The target is a bacterial protein containing a peptidoglycan recognition protein family domain, and the sequence here may cover just one domain of it. The binder, an antibody Fv, sits on a site made largely of loops and helices, where positively charged side chains lie among aromatic and other hydrophobic ones.

Target sequence: MRKINEIIVHCTATQDGKNIKVEDINRWHKERGWNMIGYHYVVYLDGSVHVGRSEEQIGAHCLKHNTNSIGVVYVGGLDTEGRPKDTRTEAQKKGLRQILTELKRKYPKATIHSHKDFAPKACPSFDATKEYKDIK

Starting design: VH: QVQLVQSGAEVKKPGASVKVSCKGSGYTDPQDETHWVRQAPGQRLEWIGEIMLGSSNAKYNQKFKGRVTLTVDISASTAYMELSSLRSEDTAVYYCAREGPLGDVYFGIWGQGTLVTVSS VL: DVVMTQSPLSLPVTPGEPASISCRSSQSLTDKYRLGYVNWYLQKPGQSPQLLIYGADERYSGVPDRFSGSGSGTDFTLKISRVEAEDVGVYYCMQRTHTSATFGQGTKVEIK

Computed backbone of the complex, before any changes:
Amino acid sequence: MRKINEIIVHCTATQDGKNIKVEDINRWHKERGWNMIGYHYVVYLDGSVHVGRSEEQIGAHCLKHNTNSIGVVYVGGLDTEGRPKDTRTEAQKKGLRQILTELKRKYPKATIHSHKDFAPKACPSFDATKEYKDIK
Amino acid sequence: QVQLVQSGAEVKKPGASVKVSCKGSGYTDPQDETHWVRQAPGQRLEWIGEIMLGSSNAKYNQKFKGRVTLTVDISASTAYMELSSLRSEDTAVYYCAREGPLGDVYFGIWGQGTLVTVSS
Amino acid sequence: DVVMTQSPLSLPVTPGEPASISCRSSQSLTDKYRLGYVNWYLQKPGQSPQLLIYGADERYSGVPDRFSGSGSGTDFTLKISRVEAEDVGVYYCMQRTHTSATFGQGTKVEIK
């Protein structure tokens, strides 16, 4: 079992309401030359949580932070004009909190972060570090 | 393998505009960012701005804000840089570059460059 | 903007000898979560820049192991353990933050 110090929240950087599946992300990441999708979990618009890369595998989602982290992505993150926006549906807010709570229980010393904590990006288009600080 | 192919050289008069295209093969991830960098003769590289492939929003080097517009055509996997009110000091090779496969803070893939010459 | 300052600006070398290029930023590039986002590029005569080192110390795919990077905070270094003739060109350091990307002045490496 890998040592996990961080749980990092991402968005797909896709427009509000656009239905993106694990298979789409997997295709994008394979076309970049990776073996498979770089995130461990994907939260769909309906709030359901789907597995990408196994937790035992090192992800590909955040430079210098992949070795000891879990990557969780939600579908969305841009408004209809392509600007960064918190587009999480109510179902996604529940699903995201659920998976983060489960991961925090499994890795109690891990801290939950926004991708933008580590990179000059707007991802995940809200402050996940602040929002999930209450998860123990 | 990902390649960035830029439009051909341009010769422009002062006051005109130029629009340079940058087509990426093999990249379909909307999270990828295209950066624009120029190099005047004998000078250092200078960052112009960036635009995300899936977004209409761009960030600009303050030096160029008001004269540069970055856009993307997602369906064609093509980014554009338009520079207006051209001056002789805008003569440079203009490069597009994409961040690496990790969506990170480095420019791993560069276009071949587009020479823009501004002369009266 | 973060100013990146390289030294030396000109570096004549003999093939087989080591070379070292320094890059200093006007403000710290290291914070709570990041060790520094300094990248090194080589621009060979007549070519586009090509990435050598990213994240201060990570070698890009296909880059020979004679190239190495180090540093944190404000001070960064590129080293070439044994310079080869094909290593001539201008070397640039670059930083990338939320607000900008800025390059050093360049270091011209040439065979003496």
């Amino acid at each position: 079992m890998r040592k996990i110090n961080e749980i990092i929240v991402h968005c797909t950087a896709t427009q509000d309401g656009k239905n993106i599946k694990v298979e789409d992300i997997n295709r994008w990441h394979k076309e970049r030359g990776w073996n498979m999708i770089g995130y461990h979990y994907v939260v769909y618009l309906d709030g359901s949580v789907h597995v990408g890369r196994s937790e035992e595998q090192i992800g590909a989602h955040c430079l210098k932070h992949n070795t000891n982290s879990i990557g969780v992505v939600y579908v969305g993150g841009l408004d209809t004009e392509g600007r960064p926006k918190d587009t999480r549906t109510e179902a996604q807010k529940k699903g995201l909190r659920q998976i983060l709570t489960e991961l925090k229980r499994k890795y109690p010393k891990a801290t939950i972060h926004s991708h933008k904590d580590f990179a000059p990006k707007a991802c995940p288009s809200f402050d996940a570090t602040k929002e999930y600080k209450d998860i123990k | 393998q990902v390649q960035l192919v830029q439009s051909g050289a341009e010769v422009k008069k002062p006051g005109a505009s130029v629009k340079v295209s940058c087509k990426g093969s093999g990249y379909t991830d909307p999270q990828d960012e295209t950066h624009w960098v120029r190099q005047a003769p004998g000078q250092r590289l200078e960052w112009i701005g960036e635009i995300m492939l899936g977004s209409s929003n761009a960030k600009y080097n303050q030096k160029f804000k008001g004269r540069v517009t970055l856009t993307v055509d997602i369906s064609a996997s093509t980014a554009y840089m338009e520079l207006s009110s051209l001056r002789s000091e805008d003569t440079a090779v203009y490069y597009c570059a994409r961040e690496g496969p990790l969506g990170d803070v480095y420019f791993g893939i560069w276009g071949q460059g587009t020479l823009v010459t501004v002369s009266s | 903007d973060v100013v990146m300052t390289q030294s030396p600006l000109s570096l004549p070398v003999t093939p087989g000898e080591p070379a070292s290029i320094s890059c200093r930023s006007s403000q710290s590039l290291t914070d709570k979560y990041r060790l520094g986002y300094v990248n090194w590029y080589l621009q060979k005569p007549g070519q586009s820049p090509q990435l050598l080192i990213y994240g201060a110390d990570e070698r890009y795919s296909g880059v020979p192991d004679r190239f190495s990077g180090s540093g944190s905070g404000t001070d960064f270094t590129l080293k070439i353990s044994r310079v080869e003739a094909e290593d001539v060109g201008v070397y640039y350091c670059m930083q990338r933050t939320h607000t900008s990307a800025t390059f050093g002045q360049g270091t011209k490496v040439e065979i003496k």

Every structure and outcome here comes from a model's prediction, and none from a laboratory measurement. Binder residues always carry VH or VL, and numbering runs sequentially along each chain rather than by an antibody scheme. Each candidate is built on the best design so far and compared with it.

What does VL p.His98Glu do in CDR-L3, where the histidine rests against target Pro120?

Result: The calculation disfavors it. Glutamate still touches Pro120, but VH Met52 leaves target Ala13 and Leu78, and VL Tyr33 loses its backbone hydrogen bond to target His65. The cost may lie in a shifted fit across the interface.

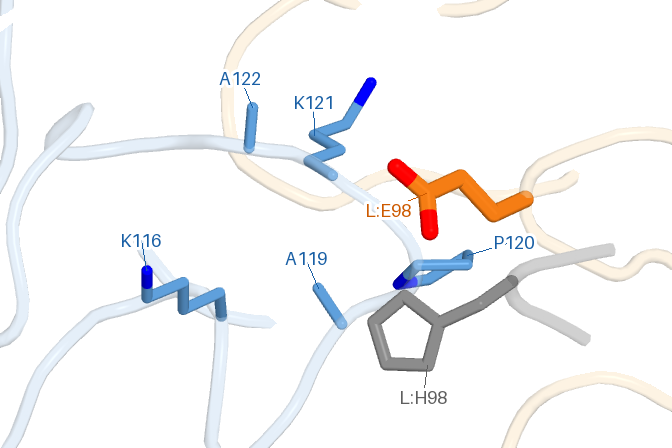
VL p.His98Glu beside target Pro120 and Lys121, with the old side chain gray, the new one orange and target residues blue. In every panel, a dashed line is a polar contact in that particular model; the discussion ignores those that don't recur across predictions.

VH Lys59, in CDR-H2, only grazes target Pro120. What happens with VH p.Lys59Gly?

Result: The edit is expected to hurt. Glycine makes no lasting contact, and since other residues gain interactions, the contacts do not explain the outcome. Added backbone flexibility is one possibility.

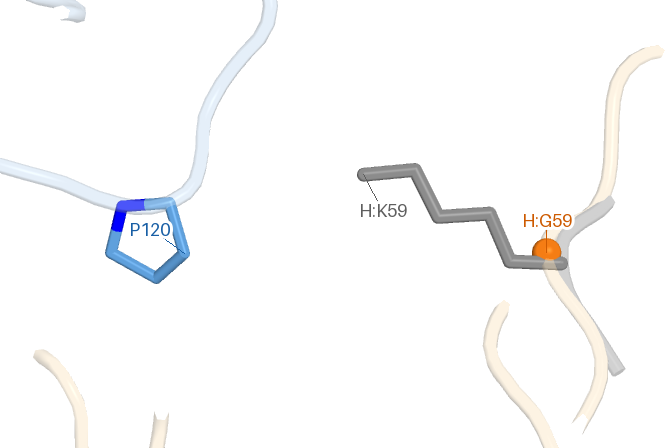
VH p.Lys59Gly near target Pro120.

How does VH p.Ser56Glu fare, replacing a CDR-H2 serine that hydrogen-bonds to the backbone of target Glu81?

Result: Predicted binding is about the same, and serine stays. Glutamate merely brushes Glu81, and VH Gln31 loses contact with target Ala13. The serine's hydrogen bond seems to contribute little.

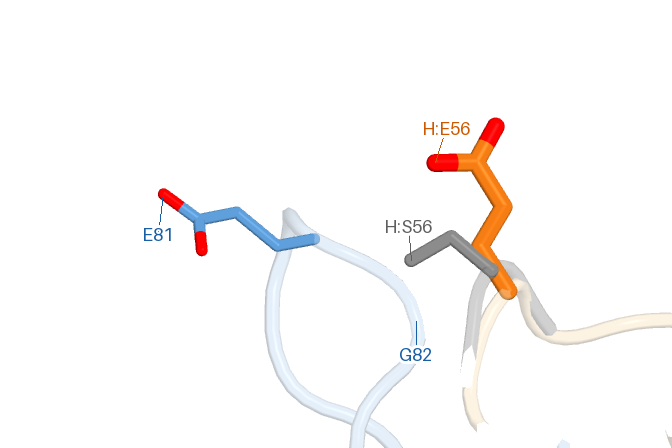
VH p.Ser56Glu with target Glu81 and Gly82.

What if VL p.His98Asn puts a neutral amide where the histidine meets target Pro120?

Result: By the model, this candidate is less likely to bind. Asparagine keeps that contact and VL Tyr37 gains packing, but VH Ser55, VH Ser56 and VL Tyr33 lose hydrogen bonds. With both glutamate and asparagine disfavored, the histidine ring itself may help seat the binder.

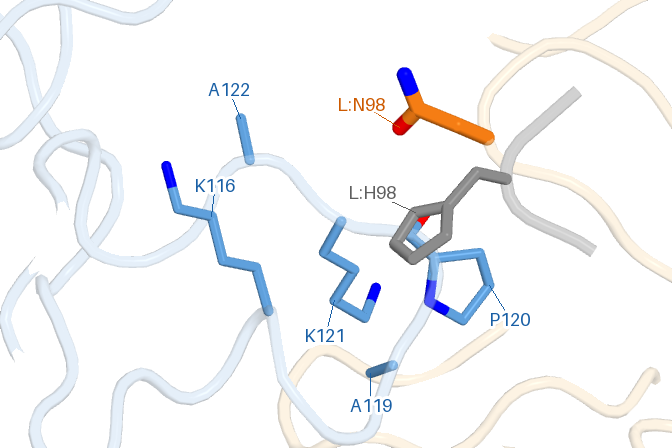
VL p.His98Asn beside target Ala119, Pro120 and Lys121.

What comes of combining VH p.Thr28Ser, VL p.Glu58Asp and VL p.Arg96Leu? The threonine hydrogen-bonds to target Glu31, the glutamate lies against target Lys64 in a salt bridge, and the arginine touches target Pro120.

Result: The calculation favors the combination, and all three edits carry forward. Serine keeps the hydrogen bond and adds contact with target Trp28, aspartate keeps the salt bridge, and leucine offers Pro120 a nonpolar partner. Elsewhere, VH Glu99 pairs with target Arg32 and VH Asp104 hydrogen-bonds to target His115, while VH Gln31 lets go of target Thr12 and Tyr39. The gains presumably outweigh the losses, but no single edit can take the credit.

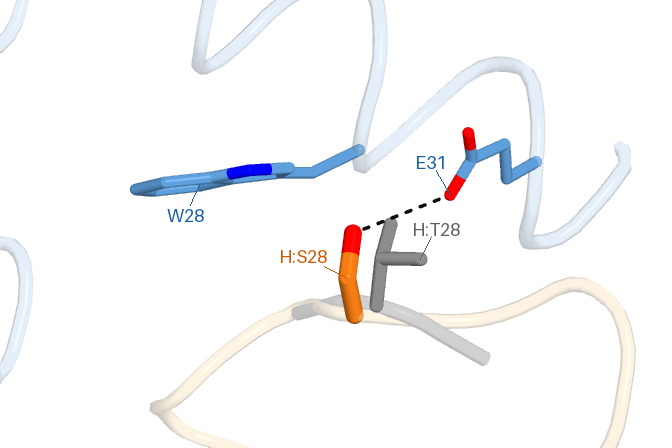
VH p.Thr28Ser with target Trp28 and Glu31.

How do VH p.Gly100Ala, VL p.Tyr54Pro and VL p.Gly55Thr work together? VH Gly100 skims target Arg32, the framework tyrosine leans on target Leu63, and the VL Gly55 backbone hydrogen-bonds to target Lys64.

Result: Together they are expected to hurt. Threonine touches Leu63 and Lys64 and adds a hydrogen bond to the lysine, but neither alanine nor proline holds a contact, and VL Asp58 loses its salt bridge. Lost packing, lost charge pairing or backbone strain from proline could each contribute.

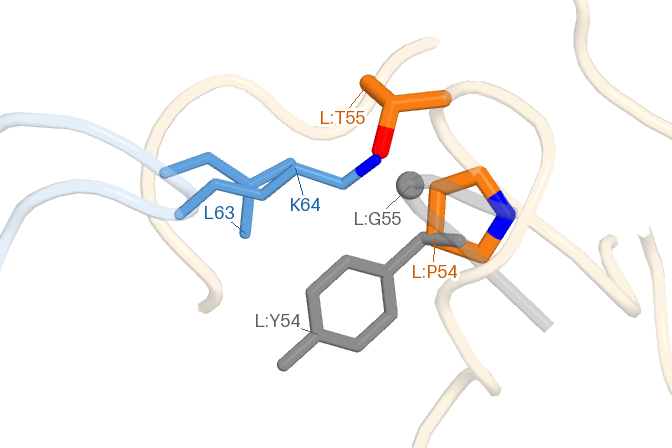
VL p.Gly55Thr and VL p.Tyr54Pro beside target Leu63 and Lys64.

VH Gln31, in CDR-H1, now hydrogen-bonds to the backbone of target Cys11 and touches target Ala13 and Cys123. What does VH p.Gln31Tyr do?

Result: The model rates this candidate far less likely to bind. Tyrosine lies against Cys11 and Ala13 without the hydrogen bond, and VH Pro30 and VH Met52 both lose Ala13. This spot probably suits a slim polar side chain better than a bulky ring.

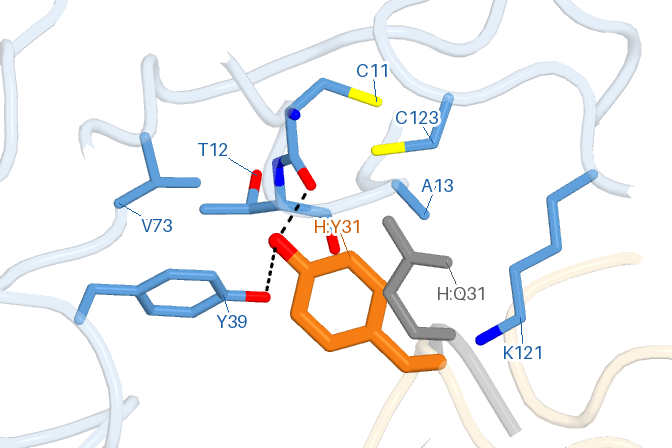
VH p.Gln31Tyr among target Cys11, Ala13, Tyr39 and Cys123.

What about VH p.Ser28Val, at the CDR-H1 serine that touches target Trp28 and hydrogen-bonds to target Glu31?

Result: Valine is disfavored by the calculation. It hardly reaches Trp28 and loses the bond to Glu31, although VH Gln31 recovers target Thr12 and Tyr39. The hydroxyl shared by serine and threonine looks like the useful feature.

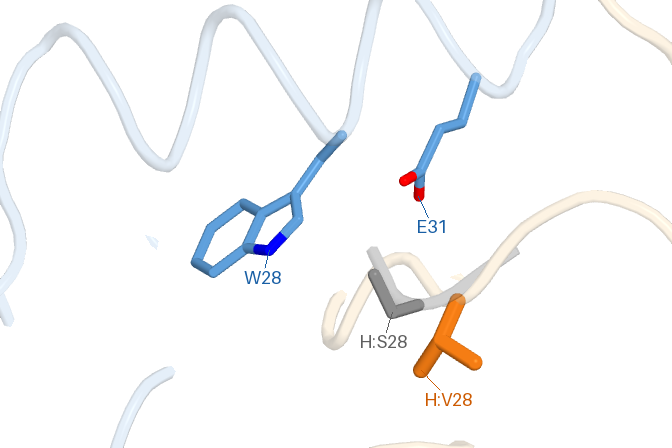
VH p.Ser28Val near target Trp28 and Glu31.

How does VH p.Gln31Leu compare with the glutamine, which bonds to the target Cys11 backbone beside Ala13 and Cys123?

Result: It is expected to hurt badly. Leucine touches target Thr12 and Ala13, but its side chain cannot hydrogen-bond, and VH Pro30 and VH Met52 again lose Ala13. Because leucine is close to glutamine in size, the missing amide explains both replacements better than bulk alone.

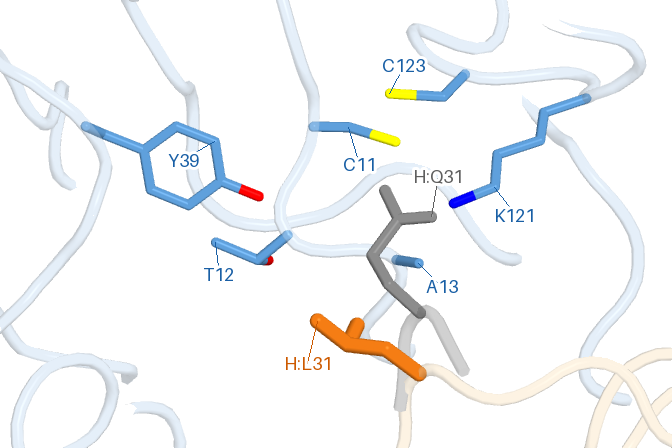
VH p.Gln31Leu among target Cys11, Thr12 and Ala13.

In CDR-H3, VH Gly103 is only just in reach of target Arg32, Trp34 and Leu63. What follows from VH p.Gly103Tyr?

Result: This candidate is more likely to bind, by the model, and becomes the best design so far. Tyrosine hydrogen-bonds to target His29 and nestles against target His29, Arg32, Trp34 and His61. VH Gln31 also regains its bond to target Tyr39. The ring probably fills space that glycine leaves open, among flat, partly polar side chains that suit it.

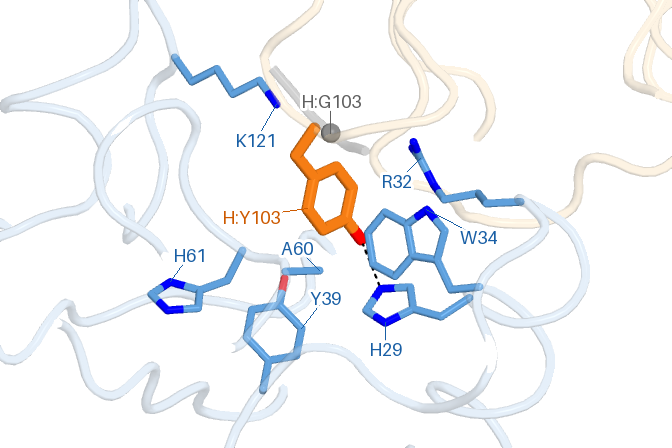
VH p.Gly103Tyr with target His29, Arg32, Trp34 and His61.

What is the joint effect of VH p.Tyr27Glu, VH p.Asp29Trp and VL p.Gly55Gln? The tyrosine touches target Arg32, the aspartate forms a salt bridge with that arginine and rests on target Trp28, and the glycine backbone bonds to target Lys64.

Result: The calculation strongly disfavors the set. The model cannot place the binder reliably, so there are no new contacts to read. Disruption around Arg32 is a plausible cause, though this candidate cannot separate the edits.

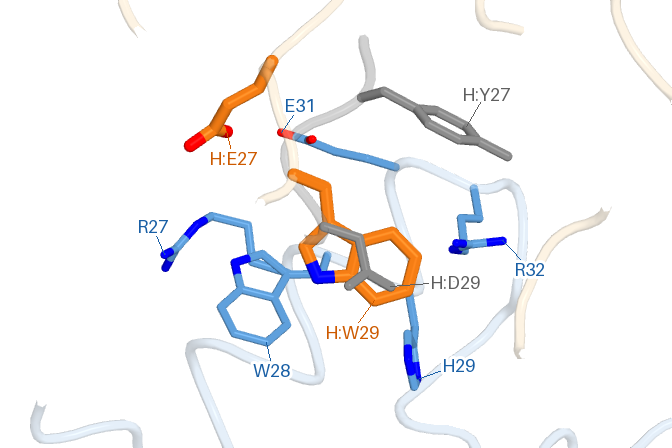
VH p.Tyr27Glu and VH p.Asp29Trp, laid onto the earlier design's pose near target Trp28 and Arg32.

VH Val105, in CDR-H3, now sits against target Leu63. What difference does the extra carbon of VH p.Val105Ile make?

Result: The edit is expected to help, and it is kept. Isoleucine stays on Leu63, the VH Gly100 backbone gains a hydrogen bond to target Arg32, and VH Glu33 replaces VH Asp104 in a salt bridge with target Lys121. A fuller hydrophobic fit may settle the loop differently.

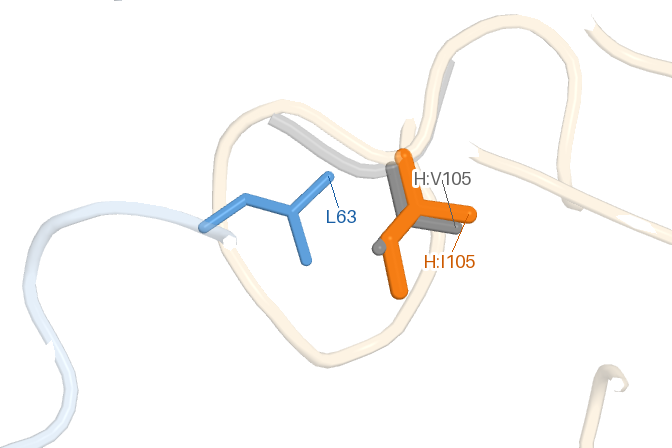
VH p.Val105Ile beside target Leu63.

Where do VH p.Asp29His, VH p.Glu33Trp and VH p.Lys59Tyr lead? The aspartate touches target Trp28 and pairs with target Arg32, the glutamate pairs with target Lys121, and the lysine grazes target Pro120.

Result: Binding is far less likely, by the model, which finds no dependable arrangement for the complex. Removing acidic partners of both Arg32 and Lys121 may be responsible, but the blame cannot be pinned on one edit.

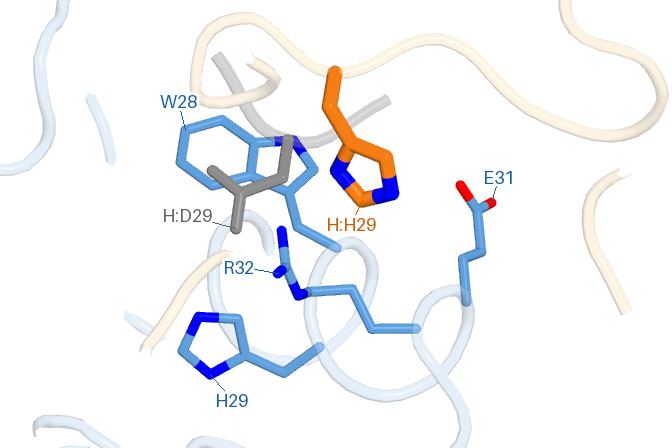
VH p.Asp29His, laid onto the earlier design's pose near target Trp28 and Arg32.

What does VH p.Asp29Trp do alone, in place of the aspartate that lies against target Trp28 and forms a salt bridge with target Arg32?

Result: It is heavily disfavored by the calculation. Tryptophan touches target Trp28, His29 and Arg32, but the salt bridge is gone. Nearby, VH Pro30 loses target Thr14, VH Gln31 its bond to target Tyr39, and VH Glu33 its bridge to target Lys121. Packing apparently cannot replace the charge, and the bulk may disturb CDR-H1.

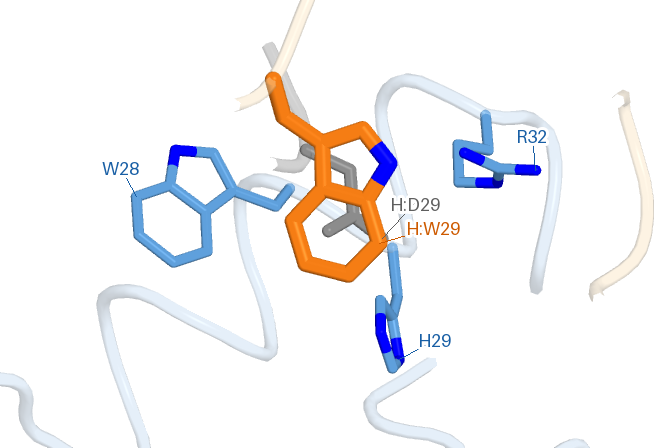
VH p.Asp29Trp with target Trp28, His29 and Arg32.

The best design overall carries VH p.Thr28Ser, VH p.Gly103Tyr, VH p.Val105Ile, VL p.Glu58Asp and VL p.Arg96Leu. By the model, it is far more likely to bind than the start, and its interface is predicted with confidence.

Final design: VH: QVQLVQSGAEVKKPGASVKVSCKGSGYSDPQDETHWVRQAPGQRLEWIGEIMLGSSNAKYNQKFKGRVTLTVDISASTAYMELSSLRSEDTAVYYCAREGPLYDIYFGIWGQGTLVTVSS VL: DVVMTQSPLSLPVTPGEPASISCRSSQSLTDKYRLGYVNWYLQKPGQSPQLLIYGADDRYSGVPDRFSGSGSGTDFTLKISRVEAEDVGVYYCMQLTHTSATFGQGTKVEIK

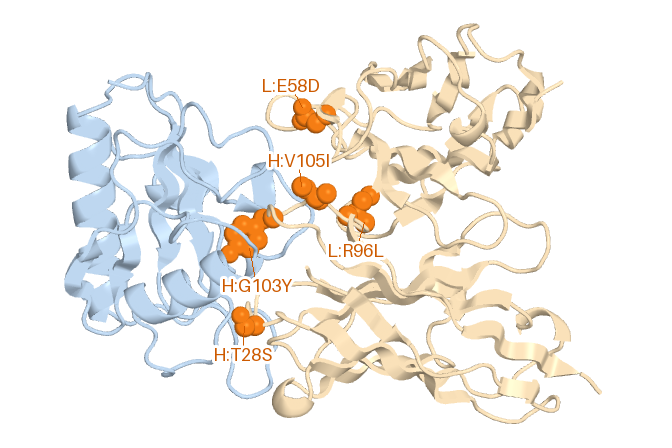
The whole final complex, with the target pale blue, the binder pale orange and side chains that differ from the start as orange spheres.

Against this target, the predictions favor acidic side chains facing its positive charges: VH Asp29, VH Asp32 and VH Glu99 at target Arg32, VH Glu33 and VH Glu99 at target Lys121, and VL Asp57 and VL Asp58 at target Lys64. Of these, only VH Asp29 is tested alone. They also favor an amide at VH 31 for the target Cys11 backbone and Tyr39, a small hydroxyl side chain at VH 28 for target Glu31, and histidine at VL 98 beside target Pro120.

Extra size is expected to help in CDR-H3, with tyrosine at VH 103 between target His29, Trp34 and His61, and isoleucine at VH 105 on target Leu63. The predictions argue against glycine at VH 59 and, most strongly, against trading the salt bridge at VH 29 or the hydrogen bonding at VH 31 for hydrophobic or aromatic packing.